# Fitting a minibinder around a tryptophan

A tryptophan, the largest of the amino acids, sits on a helix of our target, a nuclear transport factor 2 family protein from Streptomycetaceae. Around it lie small and hydrophobic side chains, mixed with arginines and aspartates. A 93-residue minibinder is modelled against this surface. Every structure and binding outcome here comes from computation, not measurement.

Target sequence: MLPRPVPAIAAELREALHTADIRQLRALFHPQVHWASTGPGDPARYGRAAALTWYQVRYDLGVRTQTQETLSLPAAIILALHITDPTTPDTTPTLYYRVFHLRGGQITHIRDHTDRAHALEAATRTLPTAIPRSTNPQATTAQLPDPDPTR

Starting binder: DDEDEEEEEEEDEEEAEVAAKNRRIFLRVMRKFVRELREEGGGGFPDVLDRFHEEVERLFLDLVAGRRFSEAKIERVAKRFLKSYLKNVEEDD

Predicted complex (target, then binder):
């Protein structure tokens, strides 16, 4: 199976979120996807079944997302989302920059940010605790450079 | 001296009472859901639910937290949640 370009994945992701296409979201999410907490009242969701159920039930309750901006990066997608939740009567839509990290053409990590610049920074950063063990561990960590406290 | 602390305590107590009520409703719905699955020959799902019981409960409570749902609504959402979760677990297999 050929690797898919990130912009194509982003287009499918946008459409699936807009229509709550759970079958398509399942195809895009890694089975062990981790949707990080952004703070109190926004809990982490571990695993594909939990993430899909969260989307599914919230959509059934009337929660809607509208994509305002899409950024495709080499290993991540950023969607700027306006979210309307009728179960919380705040009439102002909430704006989140949702960062979807990709590995092997599947979404492995999701994190929300309220600041576009922070989302961009996060999307270009390698996740230090999420390095998969499937790669051969012949990393050349003994190469260069030594940490040098110049102070 | 205590006004802000007293208001926070009352709000915390009210939230705790609502959460406890929602938890009771969810557990009742979940027990019935599991029983009906056993009667239908649900295979290994009761074992899966036992293993993930605390995570499933936490996810539901967080989903409804801060909402002003009636008891009937909480029950309906709990049934929808469990059906969706089961389907999503089964589709992953």
């Amino acid at each position: 199976m050929l690797p898919r370009p990130v912009p194509a994945i982003a287009a499918e992701l946008r459409e699936a979120l807009h229509t709550a296409d759970i079958r398509q979201l399942r195809a895009l999410f890694h089975p062990q996807v981790h949707w990080a907490s952004t703070g109190p009242g926004d809990p982490a969701r571990y695993g594909r079944a939990a993430a899909l159920t969260w989307y599914q039930v919230r959509y059934d309750l009337g929660v809607r997302t509208q994509t305002q901006e899409t950024l495709s990066l080499p290993a991540a997608i950023i969607l700027a989302l306006h979210i309307t939740d009728p179960t919380t009567p705040d009439t102002t839509p909430t704006l989140y920059y949702r960062v979807f990290h990709l590995r092997g053409g599947q979404i492995t990590h999701i994190r929300d940010h309220t600041d576009r610049a922070h989302a961009l920074e996060a999307a270009t950063r390698t996740l230090p605790t999420a390095i998969p063990r499937s790669t051969n561990p012949q990393a050349t960590t003994a190469q260069l450079p030594d940490p040098d406290p110049t102070r | 001296d205590d006004e802000d602390e007293e208001e926070e305590e009352e709000e915390d107590e009210e939230e705790a009472e609502v959460a406890a009520k929602n938890r009771r409703i969810f557990l009742r719905v979940m027990r019935k859901f599991v029983r009906e699955l056993r009667e239908e020959g649900g295979g290994g799902f009761p074992d899966v639910l036992d293993r993930f019981h605390e995570e499933v409960e936490r996810l539901f409570l967080d989903l409804v937290a801060g909402r002003r749902f009636s008891e009937a609504k909480i029950e309906r959402v709990a049934k929808r949640f469990l059906k969706s979760y089961l389907k999503n677990v089964e589709e992953d297999d």

Each variant is made from the best design so far, the baseline, and compared with it. Mutations are always in the binder, and the residues they touch belong to the target.

## The central helix and the binder's loop

Q: What do L59F and V77A do? L59, on binder helix 2, rests against target R45, A50 and W54, while V77, on helix 3, grazes V57 and L61.

A: Predicted binding is greatly reduced. F59 keeps the same partners, A77 has no stable contact, and the binder shifts. The ring may fit less well than leucine, though trimming V77 could also contribute.

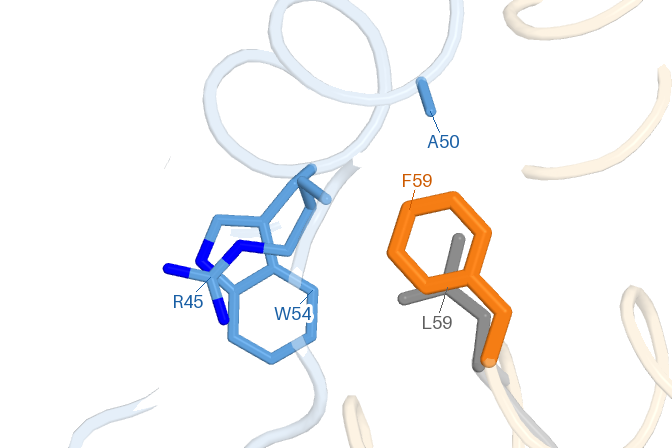
L59F beside target R45, A50 and W54, with the old side chain gray, the new one orange and target residues blue. In every panel, a dashed line is a polar contact in that particular model; a bond that most other predictions lack is treated as absent in the text.

Q: How about L63Y, R67D, F81Y and D92L? Binder L63 touches target W54 and V57, and F81 touches T53 and V57. R67, in the binder's loop, forms a salt bridge with D85 and a hydrogen bond with T87, while binder D92 pairs with R48.

A: This is a far poorer predicted binder, with no reliable placement on the target. Removing the charge pairs while adding hydroxyls to hydrophobic contacts offers several possible causes.

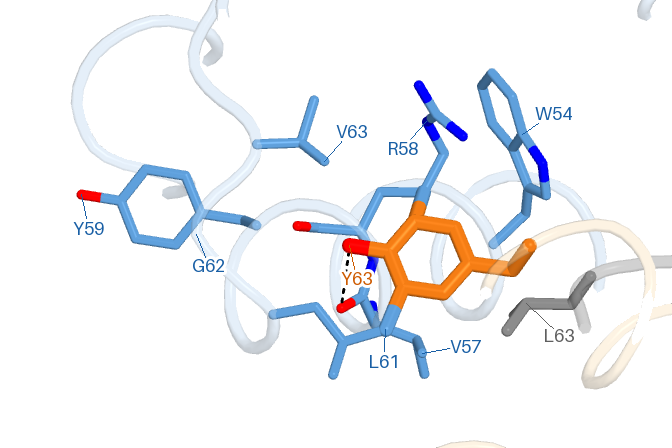
L63Y among target residues including W54, V57, R58 and L61.

Q: What happens with R67K, F69E, K73R and D92E? Besides the salt bridges of R67 and D92, these involve F69, which lies against target L61 and T87, and K73, which brushes L61.

A: The variant is predicted to bind much worse. E92 still pairs with R48, but K67 loses D85 while keeping T87. Neither E69 nor R73 holds a contact, and the binder moves. A loosened loop is a plausible cause: keeping a charge does not guarantee keeping its salt bridge.

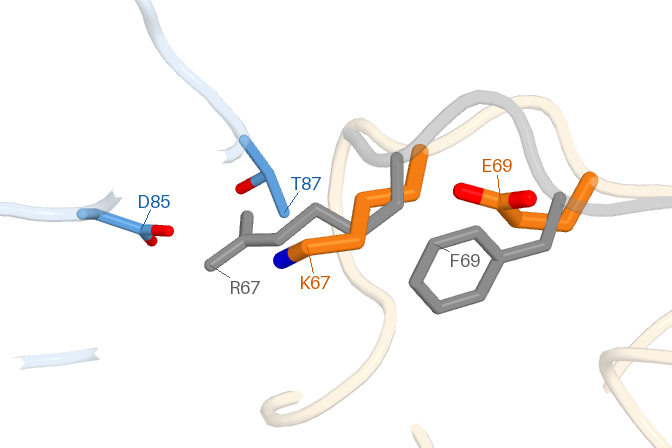
R67K and F69E with target D85 and T87.

Q: And L63W with N88T? L63 sits on target W54 and V57. N88, on binder helix 3, hydrogen-bonds to R26, T53 and Q56 and touches A49.

A: Predicted binding is sharply reduced, and no dependable pose emerges. Tryptophan may be too bulky here, and threonine may be too short to reproduce asparagine's bonds.

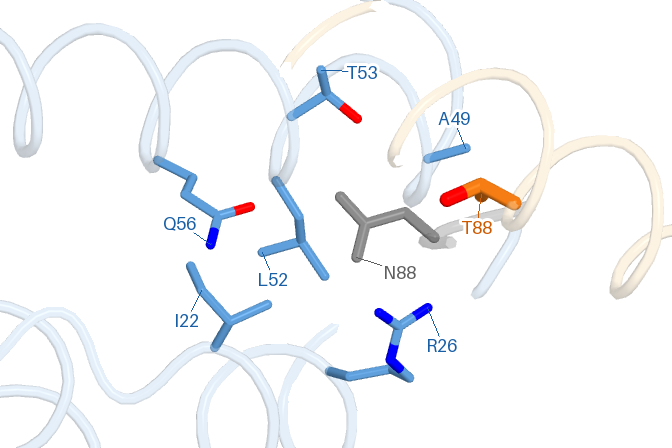
N88T with target residues including R26, A49, T53 and Q56.

Q: What follows from L59N and K73E? The leucine meets target R45, A50 and W54, and the lysine just reaches L61.

A: The pair is predicted to bind worse. N59 retains only R45 and E73 has no lasting partner, although binder L63 gains R58. A polar amide probably cannot replace leucine's hydrophobic cover over A50 and W54.

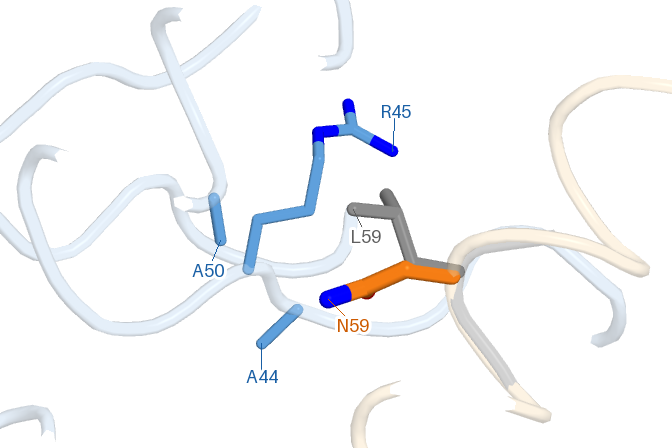
L59N beside target A44, R45 and A50.

Q: How do L63I and F81A fare? Both original residues touch target V57, with L63 also on W54 and F81 on T53.

A: The result is a much poorer predicted binder whose position is uncertain. Removing the phenyl ring could leave a gap over T53 and V57, but this variant alone cannot separate the two mutations.

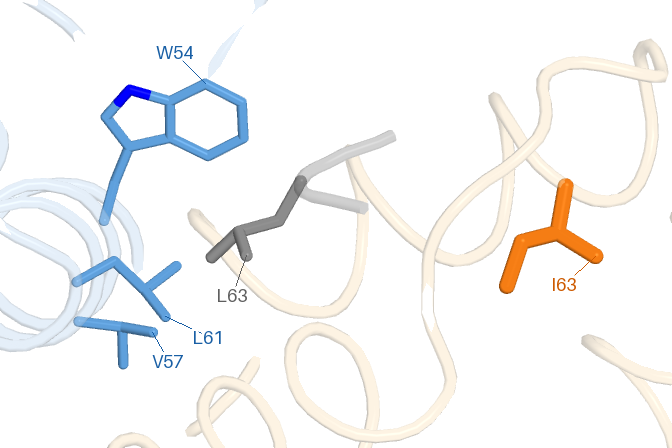
L63I, overlaid on the baseline pose, with target W54, V57 and L61.

## Along binder helix 3

Q: What about D62V, K73M, N88I and E91W? Binder D62 touches target P43, K73 skims L61, N88 bonds to R26, T53 and Q56, and E91 leans on R26.

A: Predicted binding is greatly reduced. V62 touches P43 and W54, I88 meets I22, A49, L52 and T53, and W91 spreads over I22, R23 and R26, while M73 has no steady partner. The new packing may not compensate for losing N88's hydrogen bonds.

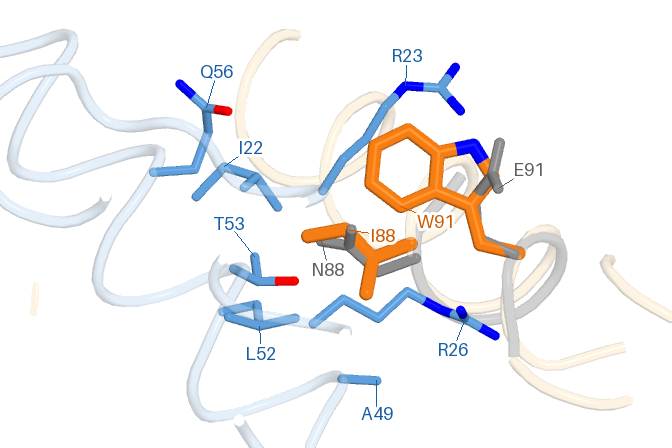
N88I and E91W with target residues including I22, R23, R26 and T53.

Q: What comes of R80N and E91Y? R80 lies against target D60, and E91 against R26.

A: Predicted binding is essentially unchanged, so the baseline stays. N80 hydrogen-bonds to D60 and Y91 rests on R26. Each keeps its partner, which may explain the tolerance.

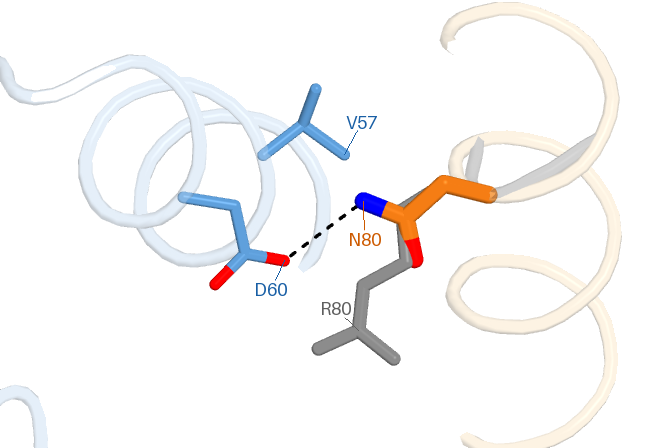
R80N near target V57 and D60.

Q: How does F69M do alongside E91R? The phenylalanine contacts target L61 and T87, and the glutamate contacts R26.

A: This variant is a poorer predicted binder. M69 makes no stable contact, though binder R67 now reaches L61. R91 still touches R26, placing two positive charges together. That repulsion may be costly, as may the altered loop.

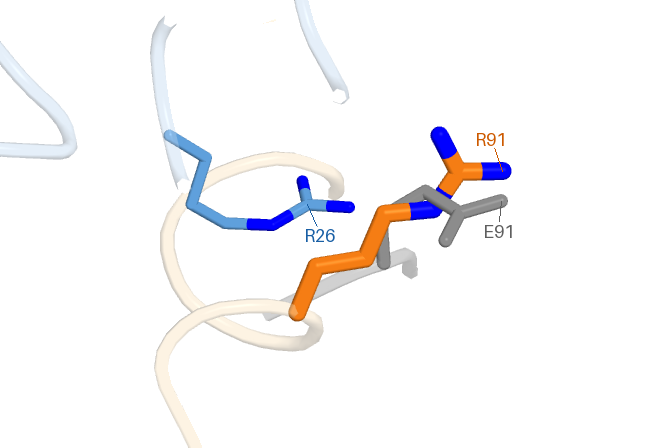
E91R next to target R26.

Q: What is the effect of V48T, K73Q, V77A and N88F? Binder V48 has no regular contact, K73 and V77 lightly touch target L61, and N88 bonds to R26, T53 and Q56.

A: Predicted binding is reduced. The binder shifts, and of the new residues only F88 holds contacts, with I22, A49, L52, T53 and Q56. As with isoleucine, hydrophobic packing seems a poor trade for asparagine's bonds, although neither variant isolates position 88.

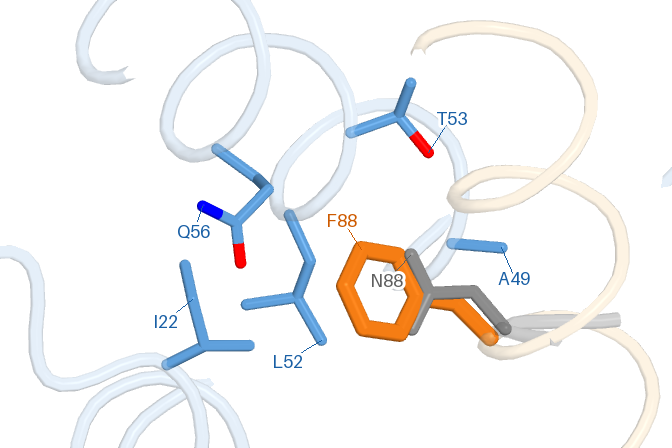
N88F among target I22, A49, L52, T53 and Q56.

## Around W54 and the P43 loop

Q: What if L63I comes with S84L? L63 contacts target W54 and V57, while binder S84 only grazes T53, Q56 and V57.

A: Predicted binding is improved, and both mutations enter the baseline. I63 keeps W54 and V57, L84 settles against Q56, and binder D62 gains a hydrogen bond to W54. Leucine may fill space that serine leaves open, though the credit cannot be divided. Since I63 is acceptable here, F81A becomes the likelier cause of the earlier pair's loss.

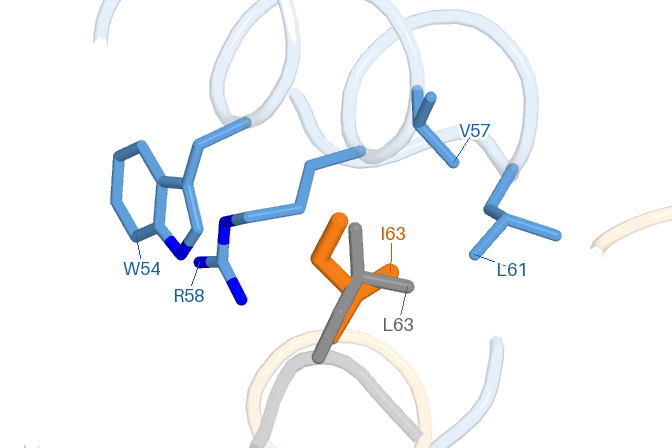
L63I with target W54, V57, R58 and L61.

Q: Where do P46A, V56L, D62S and R68V lead? Of these binder residues, only D62 consistently meets the target. It touches P43 and bonds to W54, but sits near the negative charge of D42.

A: The variant is predicted to bind better, and all four mutations carry forward. S62 keeps P43, giving up both the W54 bond and the like-charge encounter. Binder R51, I63 and Y85 pick up target A139, R58 and A49 respectively, while N88 and D92 lose hydrogen bonds involving backbone atoms. Relief of repulsion is a plausible reason, but the other mutations could help indirectly.

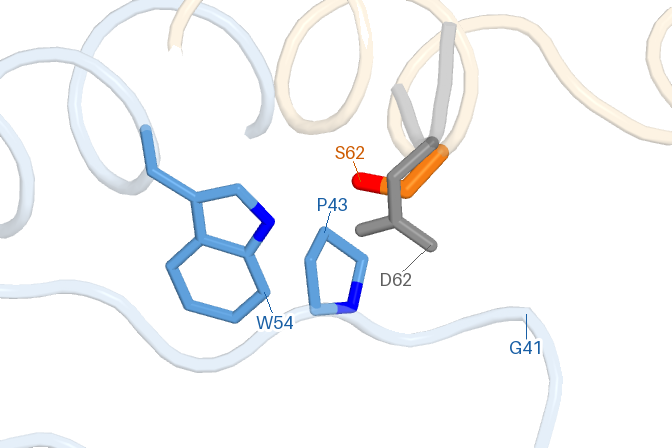
D62S beside target G41, P43 and W54.

## The target's tail and the flanks of the site

Q: What do K21D, R31W, H53F and R80K bring? Binder K21 has no steady contact. R31, on helix 1, touches target L144 and P147 and bonds to the backbone of P145. Binder H53 touches L144, and R80 now forms a salt bridge with D60.

A: Predicted binding is about the same, and none is kept. W31 bonds to D146 and touches P147, F53 lies along A142 to P145, and K80 preserves the salt bridge. D21 makes no lasting contact. Binder N88 loses its bond to Q56, which might offset the added packing on the tail.

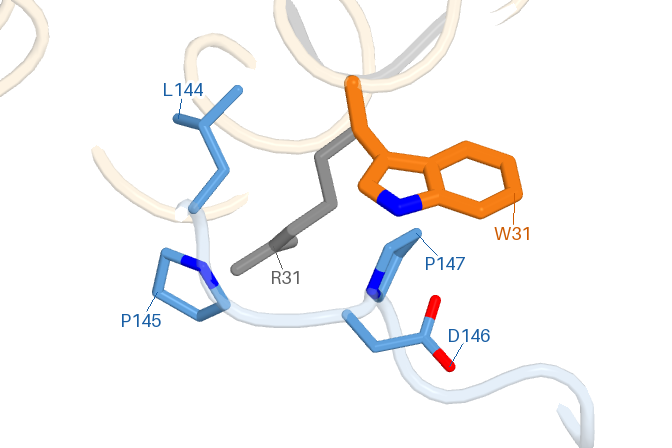
R31W with target L144, P145, D146 and P147.

Q: How about K73P and Y85L? K73 brushes target L61, while Y85 covers A49, A50 and T53.

A: This design is predicted to bind worse. L85 reaches only T53, P73 has no stable partner, and the pose moves. Leucine probably covers the small alanines less fully than a ring does, and proline may disturb helix 3.

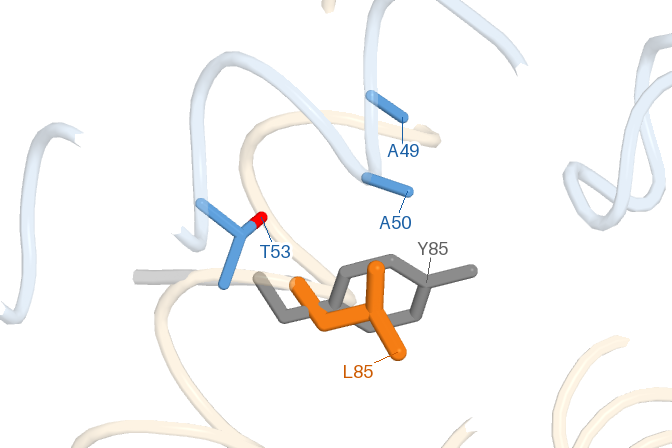
Y85L against target A49, A50 and T53.

Q: What happens with E71Q and V77L? Binder E71 has no persistent contact, and V77 now rests on target L61.

A: Predicted binding is roughly unchanged, and the baseline stands. L77 keeps L61, and Q71 stays unengaged. Binder F69 loses L61 and T87, and R51 loses A139, suggesting that these contacts are not essential in this baseline.

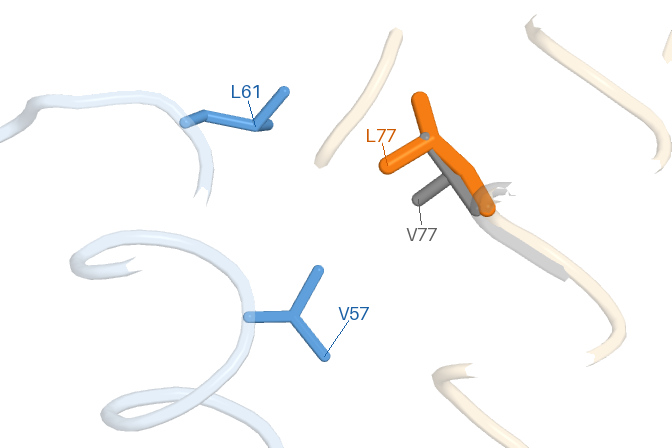
V77L near target V57 and L61.

Q: And R58G with E71K? The binder's own R58, on helix 2, lies against target P43, while E71 has no regular partner.

A: Predicted binding is greatly reduced, with no trustworthy placement. Glycine removes the side chain that meets P43 and tends to destabilize helices, so it is the likelier cause, though the charge reversal at position 71 may contribute.

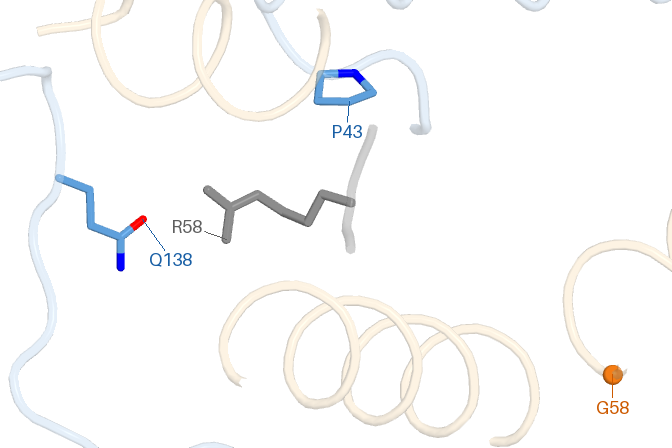
R58G, overlaid on the baseline pose, with target P43 and Q138.

## The whole interface

The best design carries P46A, V56L, D62S, L63I, R68V and S84L. It is predicted to bind far better than the starting binder, and its interface is modelled with confidence.

Final binder: DDEDEEEEEEEDEEEAEVAAKNRRIFLRVMRKFVRELREEGGGGFADVLDRFHEELERLFLSIVAGRVFSEAKIERVAKRFLKLYLKNVEEDD

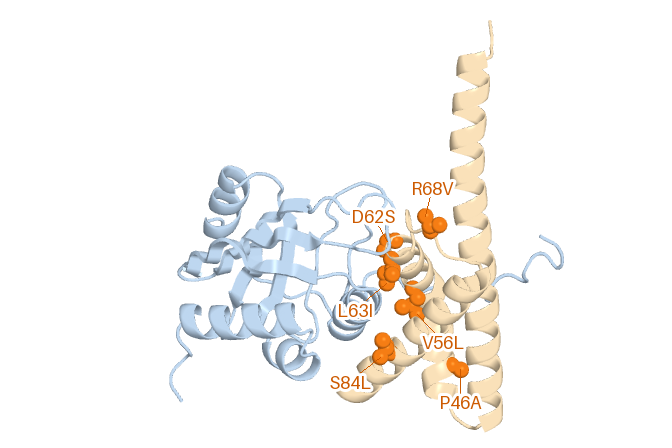
The final complex, with the target pale blue, the binder pale orange and side chains that differ from the start as orange spheres.

What does this target want? Every variant combines mutations, so preferences at single positions remain inferences. The predictions favor a hydrophobic face fitted to the target's W54 helix: medium aliphatic side chains at binder positions 59 and 63, leucine at 84, and the rings of F81 and Y85 over the stretch from target A49 to V57.

Around that face, they favor specific polar partners: binder N88 for target R26, T53 and Q56, R67 for D85, and an acidic residue at 92 for R48. Beside target P43, they favor keeping binder R58 and placing a small, neutral serine at 62. Positions 80 and 91 allow some variety, as do the contacts with the target's tail.

The predictions argue against aromatic rings at 59 or 63, a polar residue at 59, smaller side chains at 81 or 85, and hydrophobic replacements for N88. They also suggest caution with replacing F69, putting glycine or proline in the contacting helices, or bringing like charges near target D42 and R26.